Nanobody variants against a bacterial putative addiction module antidote protein

The target was a putative addiction module antidote protein from bacteria, with this sequence: MTNNKTWSEYRKSYLSDPEKAKSYLETAFEEFQTDDDRAALMLALRNVAEAQGGISKLAESVDMKRENLYRTLSEKGNPTLETLRDILNGLHLKIRLEPMVETS

The starting nanobody, numbered sequentially along its chain, was this: EVQLVESGGGLVQPGGSLTLSCAASGSPLSQWGMAWYRQAPGKKRELVAGIMRFDNTKYMDSVKGRFTISRDNAKNSVYLQMNSLRAEDTAVYYCAAGNQYGDEFQYWGQGTLVTVSS

The predicted pose of the binder on its target:
């Protein structure tokens, strides 16, 4: 009997909750600011897109070709600011900036 | 290389409780998403519970309110507290670890058997 649940399936179930998806992306953006791992951030966006209705549906909502969105949300993706904005709008998320908090 | 070792399985009566443990070596668990799977005889392996970095958790519907996943990074271990056990919870339980942004669990334990029977 093969494993019918992959990490992808667990993640999709987990990220179907909008609050979990929001927290997940907040973590990914925070990590990017410290480790400069753009690939991890792009994959985090892909994972939320897959859980929130699928990449094909997101591509339609933001008027992008599906192939281009898949490429953008891959480890090698490097979207423009405009493309990132459009993706976040399609996921019903917005960017808020918070000052860095000094922790003692 | 990460190695995962489950323990805590056994025979328990319906309504009883068990705590499963998963001890990791080779890498800090704080960097991994962790999950418990189970597989009953003749059935497909199914996700039971998962815990992401920063202790975000998710449960399959049939175990919500009865099972609790937790992580102790100091002991490099993940736990599954199982309460109000039912016969359908009988299975081999596996611990798995994966990069929470990647596509597959990279490391698996060998499993621990839980039998719920009168």
């Amino acid at each position: 009997m093969t494993n019918n649940k992959t990490w992808s399936e667990y993640r999709k179930s987990y990220l179907s909750d909008p609050e979990k998806a929001k927290s997940y992306l907040e973590t990914a953006f925070e990590e990017f600011q410290t480790d400069d791992d753009r690939a991890a951030l792009m994959l985090a966006l892909r994972n939320v897109a897959e859980a929130q209705g699928g990449i094909s549906k997101l591509a339609e909502s933001v008027d992008m070709k599906r192939e281009n969105l898949y490429r953008t949300l891959s480890e090698k993706g490097n979207p423009t600011l405009e493309t990132l904005r459009d993706i976040l709008n399609g996921l019903h998320l917005k960017i808020r900036l918070e000052p860095m908090v000094e922790t003692s | 290389e990460v190695q995962l070792v489950e323990s805590g399985g056994g025979l328990v009566q319906p309504g009883g409780s068990l705590t499963l443990s998963c001890a990791a070596s080779g890498s800090p668990l704080s960097q991994w998403g962790m999950a418990w799977y189970r597989q009953a005889p003749g059935k497909k392996r199914e996700l039971v519970a998962g815990i992401m970095r920063f202790d975000n958790t998710k449960y399959m519907d049939s175990v919500k309110g009865r099972f609790t996943i937790s992580r102790d990074n100091a002991k490099n271990s993940v736990y599954l507290q199982m309460n109000s056990l039912r016969a359908e919870d009988t299975a081999v339980y596996y611990c798995a670890a994966g990069n929470q942004y990647g596509d597959e669990f990279q490391y698996w334990g060998q499993g621990t058997l839980v039998t719920v029977s009168s």

Every structure and every shift in binding came from prediction, not from measurement.

We begin with variant p.Asn56Asp, in the binder's CDR2, whose predicted affinity roughly matched that of the parent sequence, meaning the best design so far. The substitution added a negative charge with little change in shape. Neither molecule could be placed reliably on the target, so there were no contacts to compare, and the starting design remained the parent.

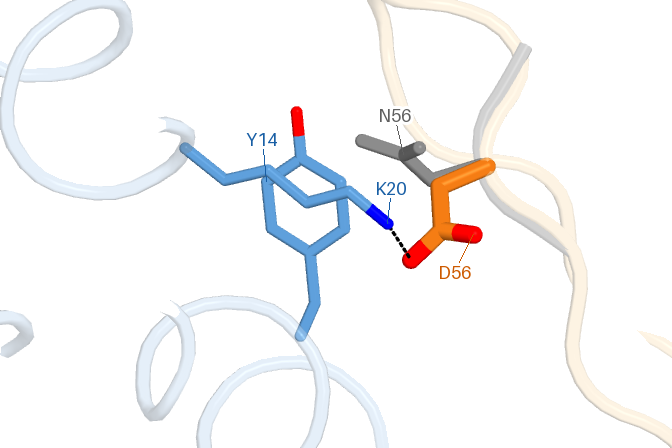
Here is p.Asn56Asp with the old binder laid onto the new pose, the old side chain in gray, the new one in orange, and target Tyr14 and Lys20 in blue. Only one of the repeated predictions is pictured each time, with dashes for its possible hydrogen bonds; the discussion ignores those that don't recur across predictions.

The predicted effect of p.Asn99Leu, in CDR3, was that binding got weaker. A polar amide gave way to a hydrophobic side chain of similar size. The binder's position was uncertain before and after, which left the loss unexplained, and Asn99 stayed.

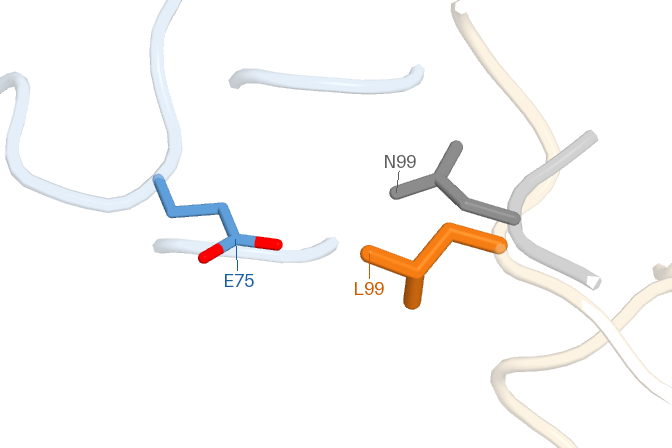
This is p.Asn99Leu near target Glu75, with the old binder superimposed on the new pose.

Comparing p.Met52Glu, in CDR2, with the parent sequence gave a tie in predicted binding. The parent had no dependable placement, whereas the new glutamate rested against target Trp7. That contact brought no apparent advantage, and the methionine was retained.

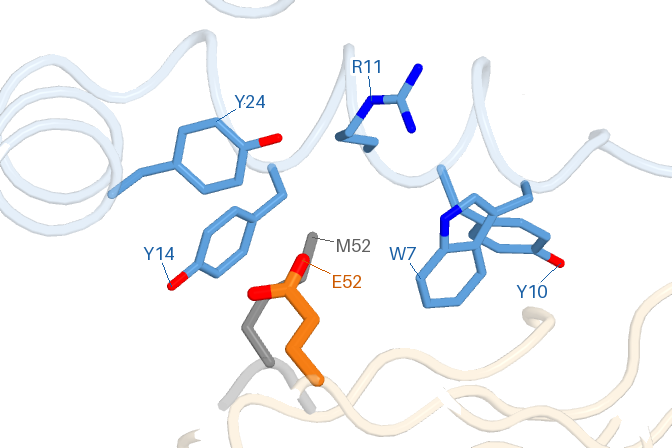
Here p.Met52Glu appears with target Trp7, Tyr10, Arg11, Tyr14 and Tyr24.

A quick look at p.Ile51Val and p.Phe54Leu in CDR2, with p.Phe105Tyr in CDR3: together they seemed to hurt predicted binding. Two hydrophobic side chains became smaller and an aromatic ring gained a hydroxyl. Without a trustworthy complex, none could be singled out, and all were dropped.

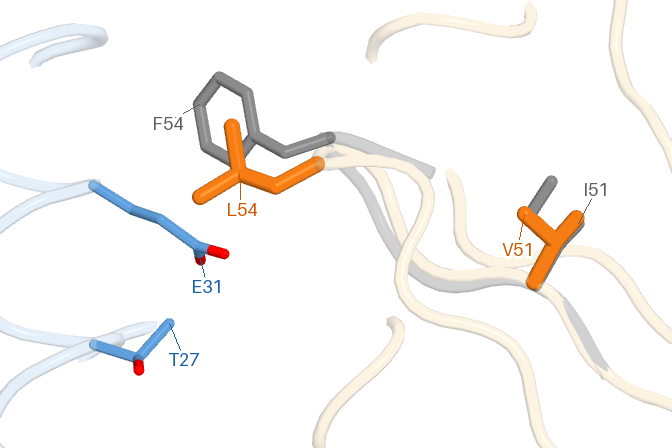
This overlay of the old binder on the new pose shows p.Phe54Leu and p.Ile51Val with target Thr27 and Glu31.

The combined CDR3 change p.Tyr101Lys, p.Gly102Gln and p.Asp103Trp seemed, in the prediction, to hurt. It made the loop more positive, removed a flexible glycine and added a bulky indole. Neither version settled clearly on the target, so the cause stayed open and the parent stood.

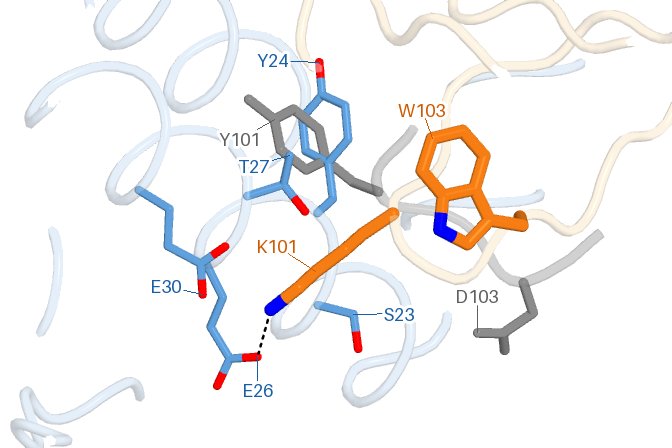
Target Ser23, Tyr24, Glu26, Thr27 and Glu30 accompany p.Tyr101Lys and p.Asp103Trp, with the old binder fitted onto the new pose.

The variant carrying p.Gly50Ala in CDR2, with p.Tyr101Arg and p.Asp103Phe in CDR3, had decreased predicted affinity relative to the parent sequence. Once more, a base had replaced the binder's tyrosine and an aromatic residue its aspartate. There were no reliable contacts to interpret, and the variant was set aside.

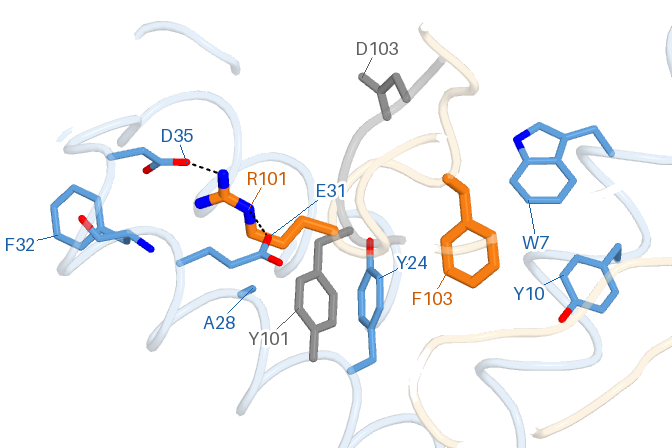
Here are p.Tyr101Arg and p.Asp103Phe, old binder laid over the new pose, with target residues including Trp7, Tyr24, Glu31 and Asp35.

The expected effect of p.Tyr101Leu, on its own in CDR3, was that binding got weaker. Although both placements remained uncertain, this loss belonged to a single position. It suggested that the tyrosine's ring or hydroxyl offered something an aliphatic side chain could not, and Tyr101 stayed.

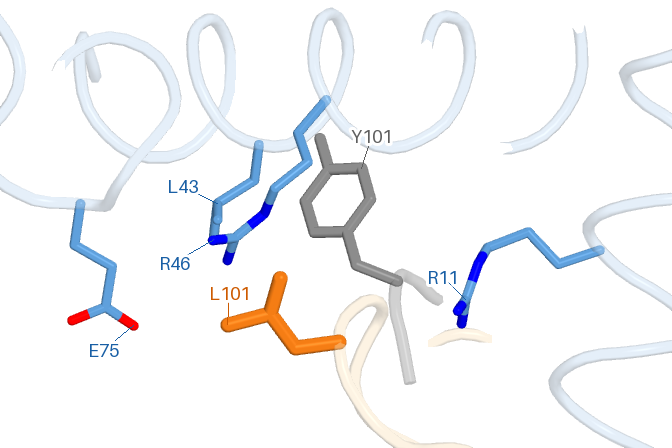
This shows p.Tyr101Leu with target Arg11, Leu43, Arg46 and Glu75, the old binder overlaid on the new pose.

Against the parent sequence, p.Arg53Ser and p.Phe54Asn in CDR2, with p.Gly98Asn in CDR3, came out about even in computed binding. Two large side chains became small, neutral and polar, while a glycine acquired an amide. No clear binding geometry emerged to show whether these were harmless or offset one another, and none was kept.

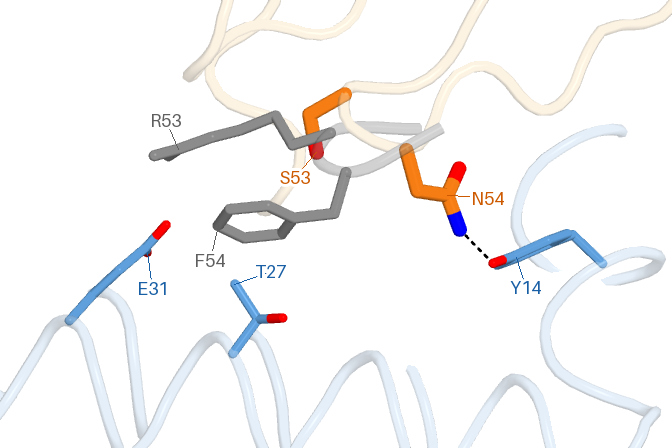
Here p.Phe54Asn and p.Arg53Ser are drawn with target Tyr14, Thr27 and Glu31.

Briefly, on p.Gly33Met in CDR1, p.Phe54Arg in CDR2 and p.Phe105Tyr in CDR3: the set appeared to harm modelled binding. It added bulk, a positive charge and a hydroxyl across the three loops. The complexes were too uncertain to say which mattered, and the parent was unchanged.

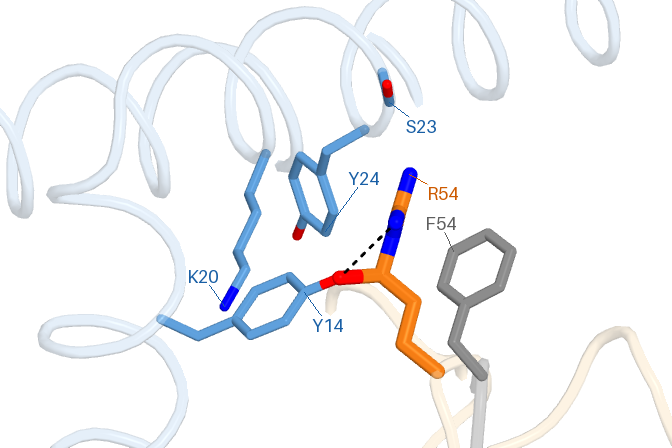
This is p.Phe54Arg with target Tyr14, Lys20, Ser23 and Tyr24, the old binder superimposed on the new pose.

Changing CDR3 with p.Asn99Phe, p.Tyr101Phe and p.Glu104Gly also seemed to hurt predicted binding. Binder position 101 kept its ring and lost its hydroxyl, but with two other substitutions and no dependable structure, the hydroxyl could not be assigned the loss. The starting design remained the parent.

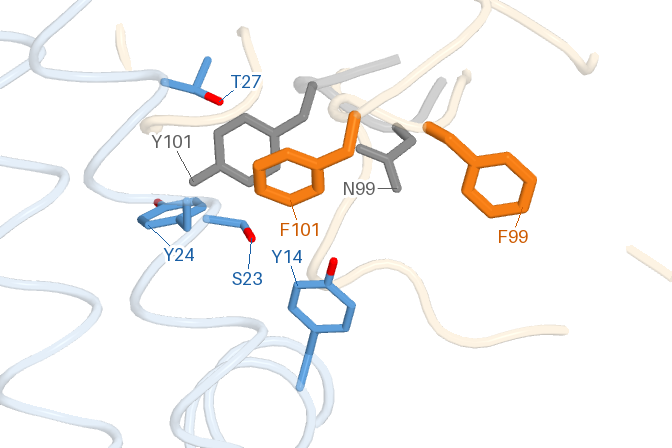
Target Tyr14, Ser23, Tyr24 and Thr27 appear with p.Tyr101Phe and p.Asn99Phe, the old binder laid onto the new pose.

In the variant with p.Gly33Ala in CDR1 and p.Phe54Asn and p.Lys58Val in CDR2, predicted affinity increased greatly relative to the parent sequence. Where the parent's placement had been unresolved, there was now a defined interface. The binder's Ala33 sat against target Trp7, its Val58 lay against target Trp7 and Tyr10, and its Asn54 formed a hydrogen bond to target Tyr14.

Compact nonpolar side chains plausibly suited those aromatic rings better than a bare glycine or a long, charged lysine. Still, the credit belonged to the set, since no substitution was tested alone and p.Phe54Asn had already appeared in a tie. All three were carried forward in the new parent sequence.

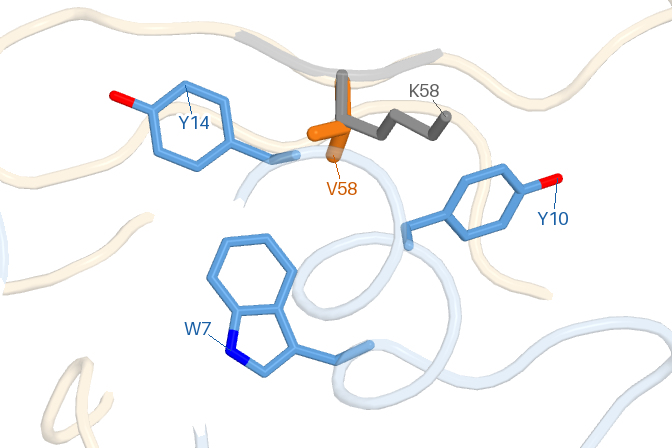
Here is p.Lys58Val with target Trp7, Tyr10 and Tyr14, the old binder fitted onto the new pose.

The predicted effect of p.Tyr101Met, in CDR3 of this new parent, was that binding got much weaker. The binder's Tyr101 had nestled among target Tyr24, Ala28, Ala40, Leu43 and Ala44, hydrogen bonding to target Glu31 and, through its backbone, to target Asn47. With methionine, the binder could no longer be placed with confidence. A flexible thioether probably could not replace a rigid ring that both fitted between these helical residues and offered a hydroxyl. The tyrosine stayed.

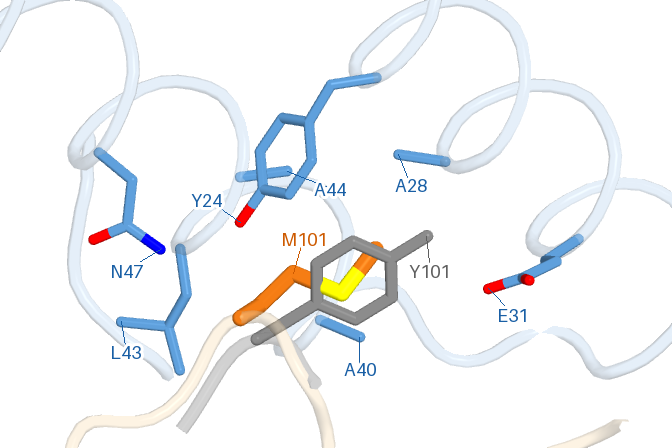
This view shows p.Tyr101Met with target Tyr24, Ala28, Glu31, Ala40, Leu43, Ala44 and Asn47.

Between p.Tyr101Thr and the parent sequence, the predicted advantage went to the parent by a wide margin. Threonine preserved the backbone bond to target Asn47 and the packing with Leu43 and Ala44, but lost the target's Tyr24, Ala28, Ala40 and Glu31. Nearby, binder Asp103 gave up its salt bridge with target Arg46 and gained a hydrogen bond to target Ser8. A hydroxyl on so short a side chain apparently lacked the necessary reach, and the variant was discarded.

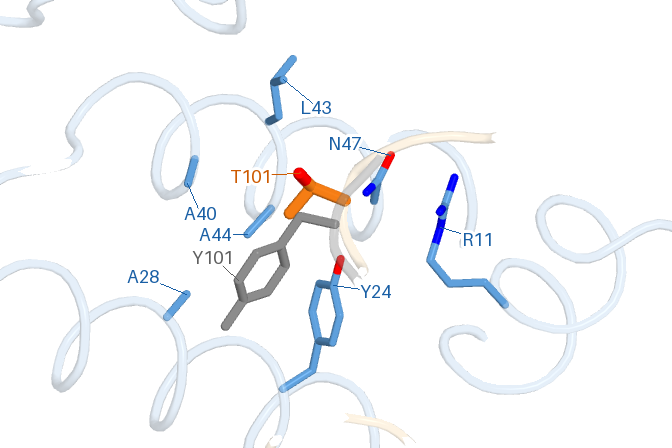
Here p.Tyr101Thr is drawn with target Arg11, Tyr24, Ala28, Ala40, Leu43, Ala44 and Asn47.

A quick look at p.Gln100Val, next door in CDR3: it seemed to hurt computed binding badly. The glutamine had made a backbone hydrogen bond to target Arg11, while valine only grazed target Arg11 and Tyr24. Valine branches close to the backbone and may have distorted the loop, although the contacts alone did not explain so large a drop. Gln100 was retained.

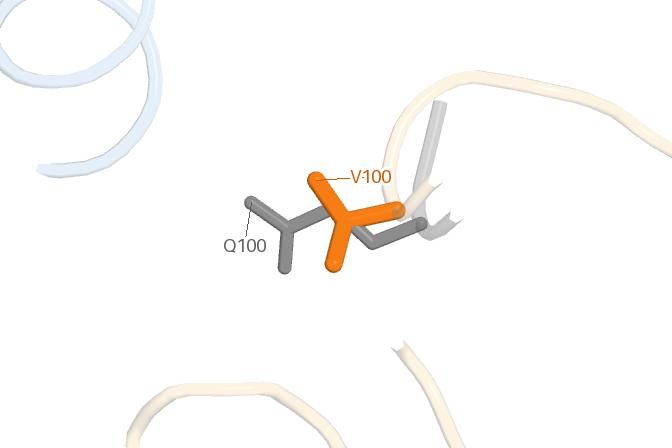
This is p.Gln100Val, with no target residue near enough to be drawn.

The CDR2 change combining p.Ile51Tyr, p.Asn54Leu and p.Tyr59Ile seemed to do almost nothing to predicted binding. Binder position 51 went from brushing target Trp7 to brushing Trp7 and Tyr10. Position 54 lost its hydrogen bond to target Tyr14, and position 59 its faint contact with target Tyr10.

Elsewhere, binder Glu46 gained a hydrogen bond to target Asn4, and binder Met52 gained packing and a backbone bond with target Tyr10. In exchange, the binder's Leu47 came off target Tyr10, its Val58 came off target Trp7, and its Gln100 lost the backbone bond to target Arg11. Gains and losses may have balanced, suggesting that neither the Asn54 bond nor the Gln100 bond was indispensable. The parent stood.

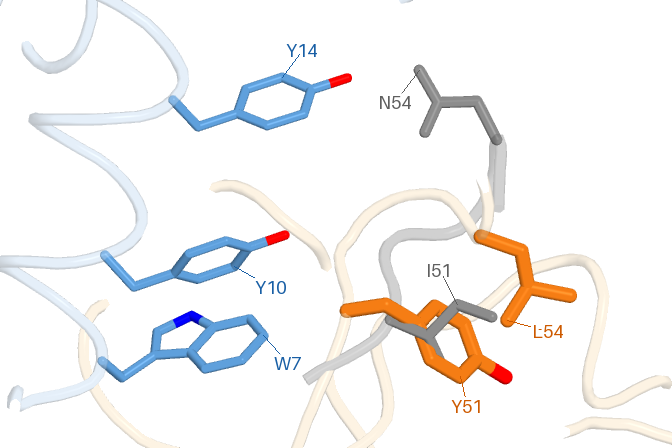
Target Trp7, Tyr10 and Tyr14 are shown with p.Ile51Tyr and p.Asn54Leu.

For the variant with p.Met52Leu and p.Asn54Val in CDR2 and p.Phe105Val in CDR3, predicted affinity decreased sharply relative to the parent sequence. Leu52 kept methionine's contacts with target Trp7 and Tyr14 but not Arg11. Val54 lost the hydrogen bond to target Tyr14 and merely skimmed target Thr27, while Val105 gave up phenylalanine's packing against target Trp7. Binder Ala35 now met that tryptophan, but binder Gln100 lost its backbone bond to target Arg11.

Because the bonds from positions 54 and 100 had also vanished in the preceding tie, the shorter side chains at 52 and 105 were reasonable suspects, though neither was isolated. None of the three was kept.

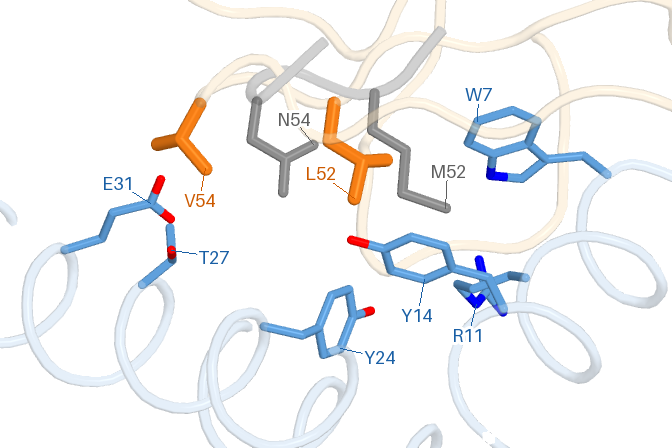
Here are p.Met52Leu and p.Asn54Val with target Trp7, Arg11, Tyr14, Tyr24, Thr27 and Glu31.

The expected effect of p.Gly102Tyr, in CDR3, was that binding got much stronger. Glycine had offered only a backbone hydrogen bond to target Arg11. Tyrosine kept that bond and laid its side chain against target Leu43 and Glu75, while binder Gln100 gained a backbone bond to target Tyr24. The ring probably covered surface that glycine could not reach, and it may also have steadied the loop. This substitution joined the parent sequence.

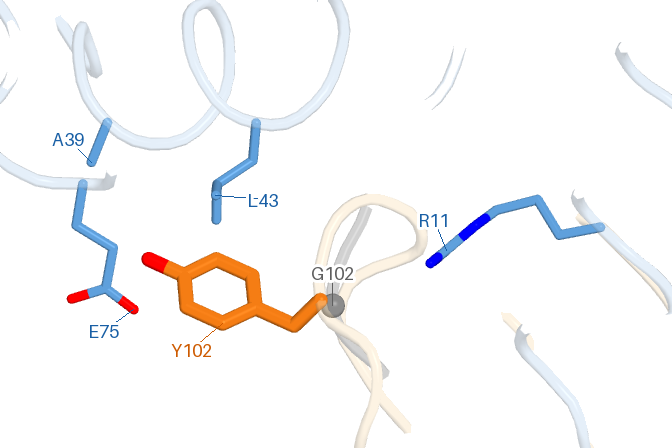
This shows p.Gly102Tyr with target Arg11, Ala39, Leu43 and Glu75.

Setting p.Gly50Thr and p.Ile51Met in CDR2, with p.Tyr101Glu in CDR3, against that parent gave the predicted advantage to the parent. Thr50 packed against target Trp7, which glycine had only grazed, while Met51 lost isoleucine's light touch there. Glu101 retained packing with target Ala40 and Ala44 and the backbone bond to Asn47, and added one to Arg11. However, it lost target Tyr24 and Ala28, and placed a negative charge beside target Glu31, where tyrosine had made a hydrogen bond.

The surrounding interface shifted too. Binder Arg53 gained packing with target Glu31, and target Tyr14 gained a hydrogen bond from binder Asn56 and packing from Val58, while losing its bond to Asn54. Binder Ala33 left target Trp7, and binder Tyr59 lost a backbone bond to target Tyr10. Charge repulsion and the missing ring were plausible causes, though the substitutions could not be separated, and the variant was dropped.

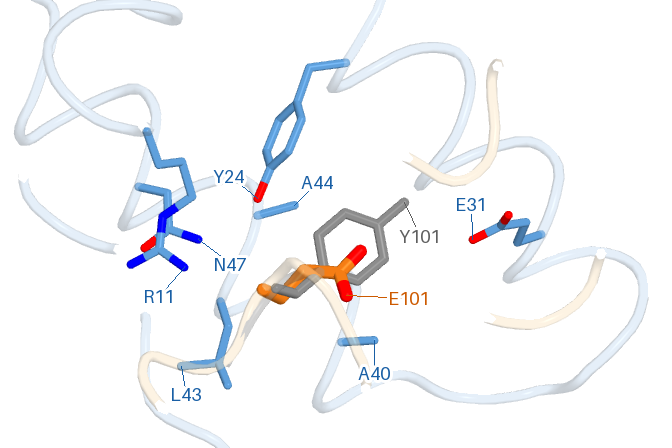
Here p.Tyr101Glu appears with target Arg11, Tyr24, Glu31, Ala40, Leu43, Ala44 and Asn47.

The best design overall therefore carried p.Gly33Ala, p.Phe54Asn, p.Lys58Val and p.Gly102Tyr. It had a confidently modelled interface, was predicted to bind far better than the start, and had this sequence: EVQLVESGGGLVQPGGSLTLSCAASGSPLSQWAMAWYRQAPGKKRELVAGIMRNDNTVYMDSVKGRFTISRDNAKNSVYLQMNSLRAEDTAVYYCAAGNQYYDEFQYWGQGTLVTVSS

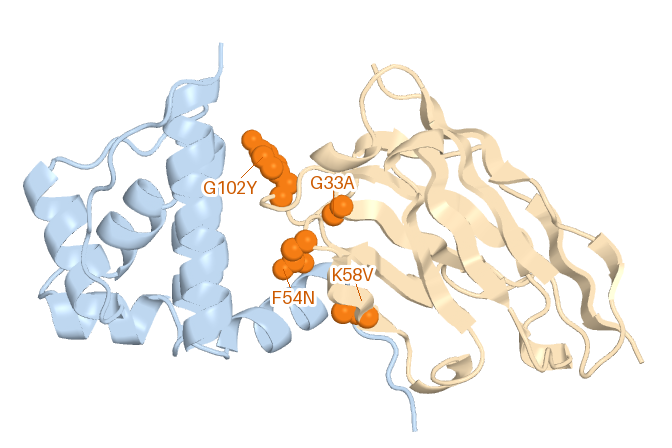
This is the whole final complex, with the target in pale blue, the binder in pale orange, and side chains that differ from the start as orange spheres.

So what did this target want from a binder? The predictions favored nonpolar cover for its aromatic Trp7, Tyr10 and Tyr14. The binder's Ala33, Met52, Val58, Phe105 and framework Leu47 all gathered around target Trp7, with Leu47 and Val58 also meeting Tyr10, and Met52 and Asn56 meeting Tyr14. Small side chains at 33 and 58 arrived together with Asn54, whose hydrogen bond to target Tyr14 appeared replaceable.

In CDR3, the predictions favored adjacent tyrosines: Tyr101 to fit among target Tyr24, Ala28, Ala40 and Ala44 while bonding to Glu31, and Tyr102 to cover target Leu43 and Glu75. Backbone hydrogen bonds tied binder residues 100 to 102 to target Arg11, Tyr24 and Asn47. Complementary charges completed the modelled site, with binder Asp103 paired to target Arg11 and Arg46, and binder Arg53 to target Glu31.

The predictions disfavored every variant that replaced the binder's Tyr101, including the one that put an acid beside target Glu31. They also disfavored valine at 100 and the combination that shortened Met52 and Phe105 while placing valine at 54. The clearest single gain came from adding a ring where a glycine already met the target, while preserving its backbone bond.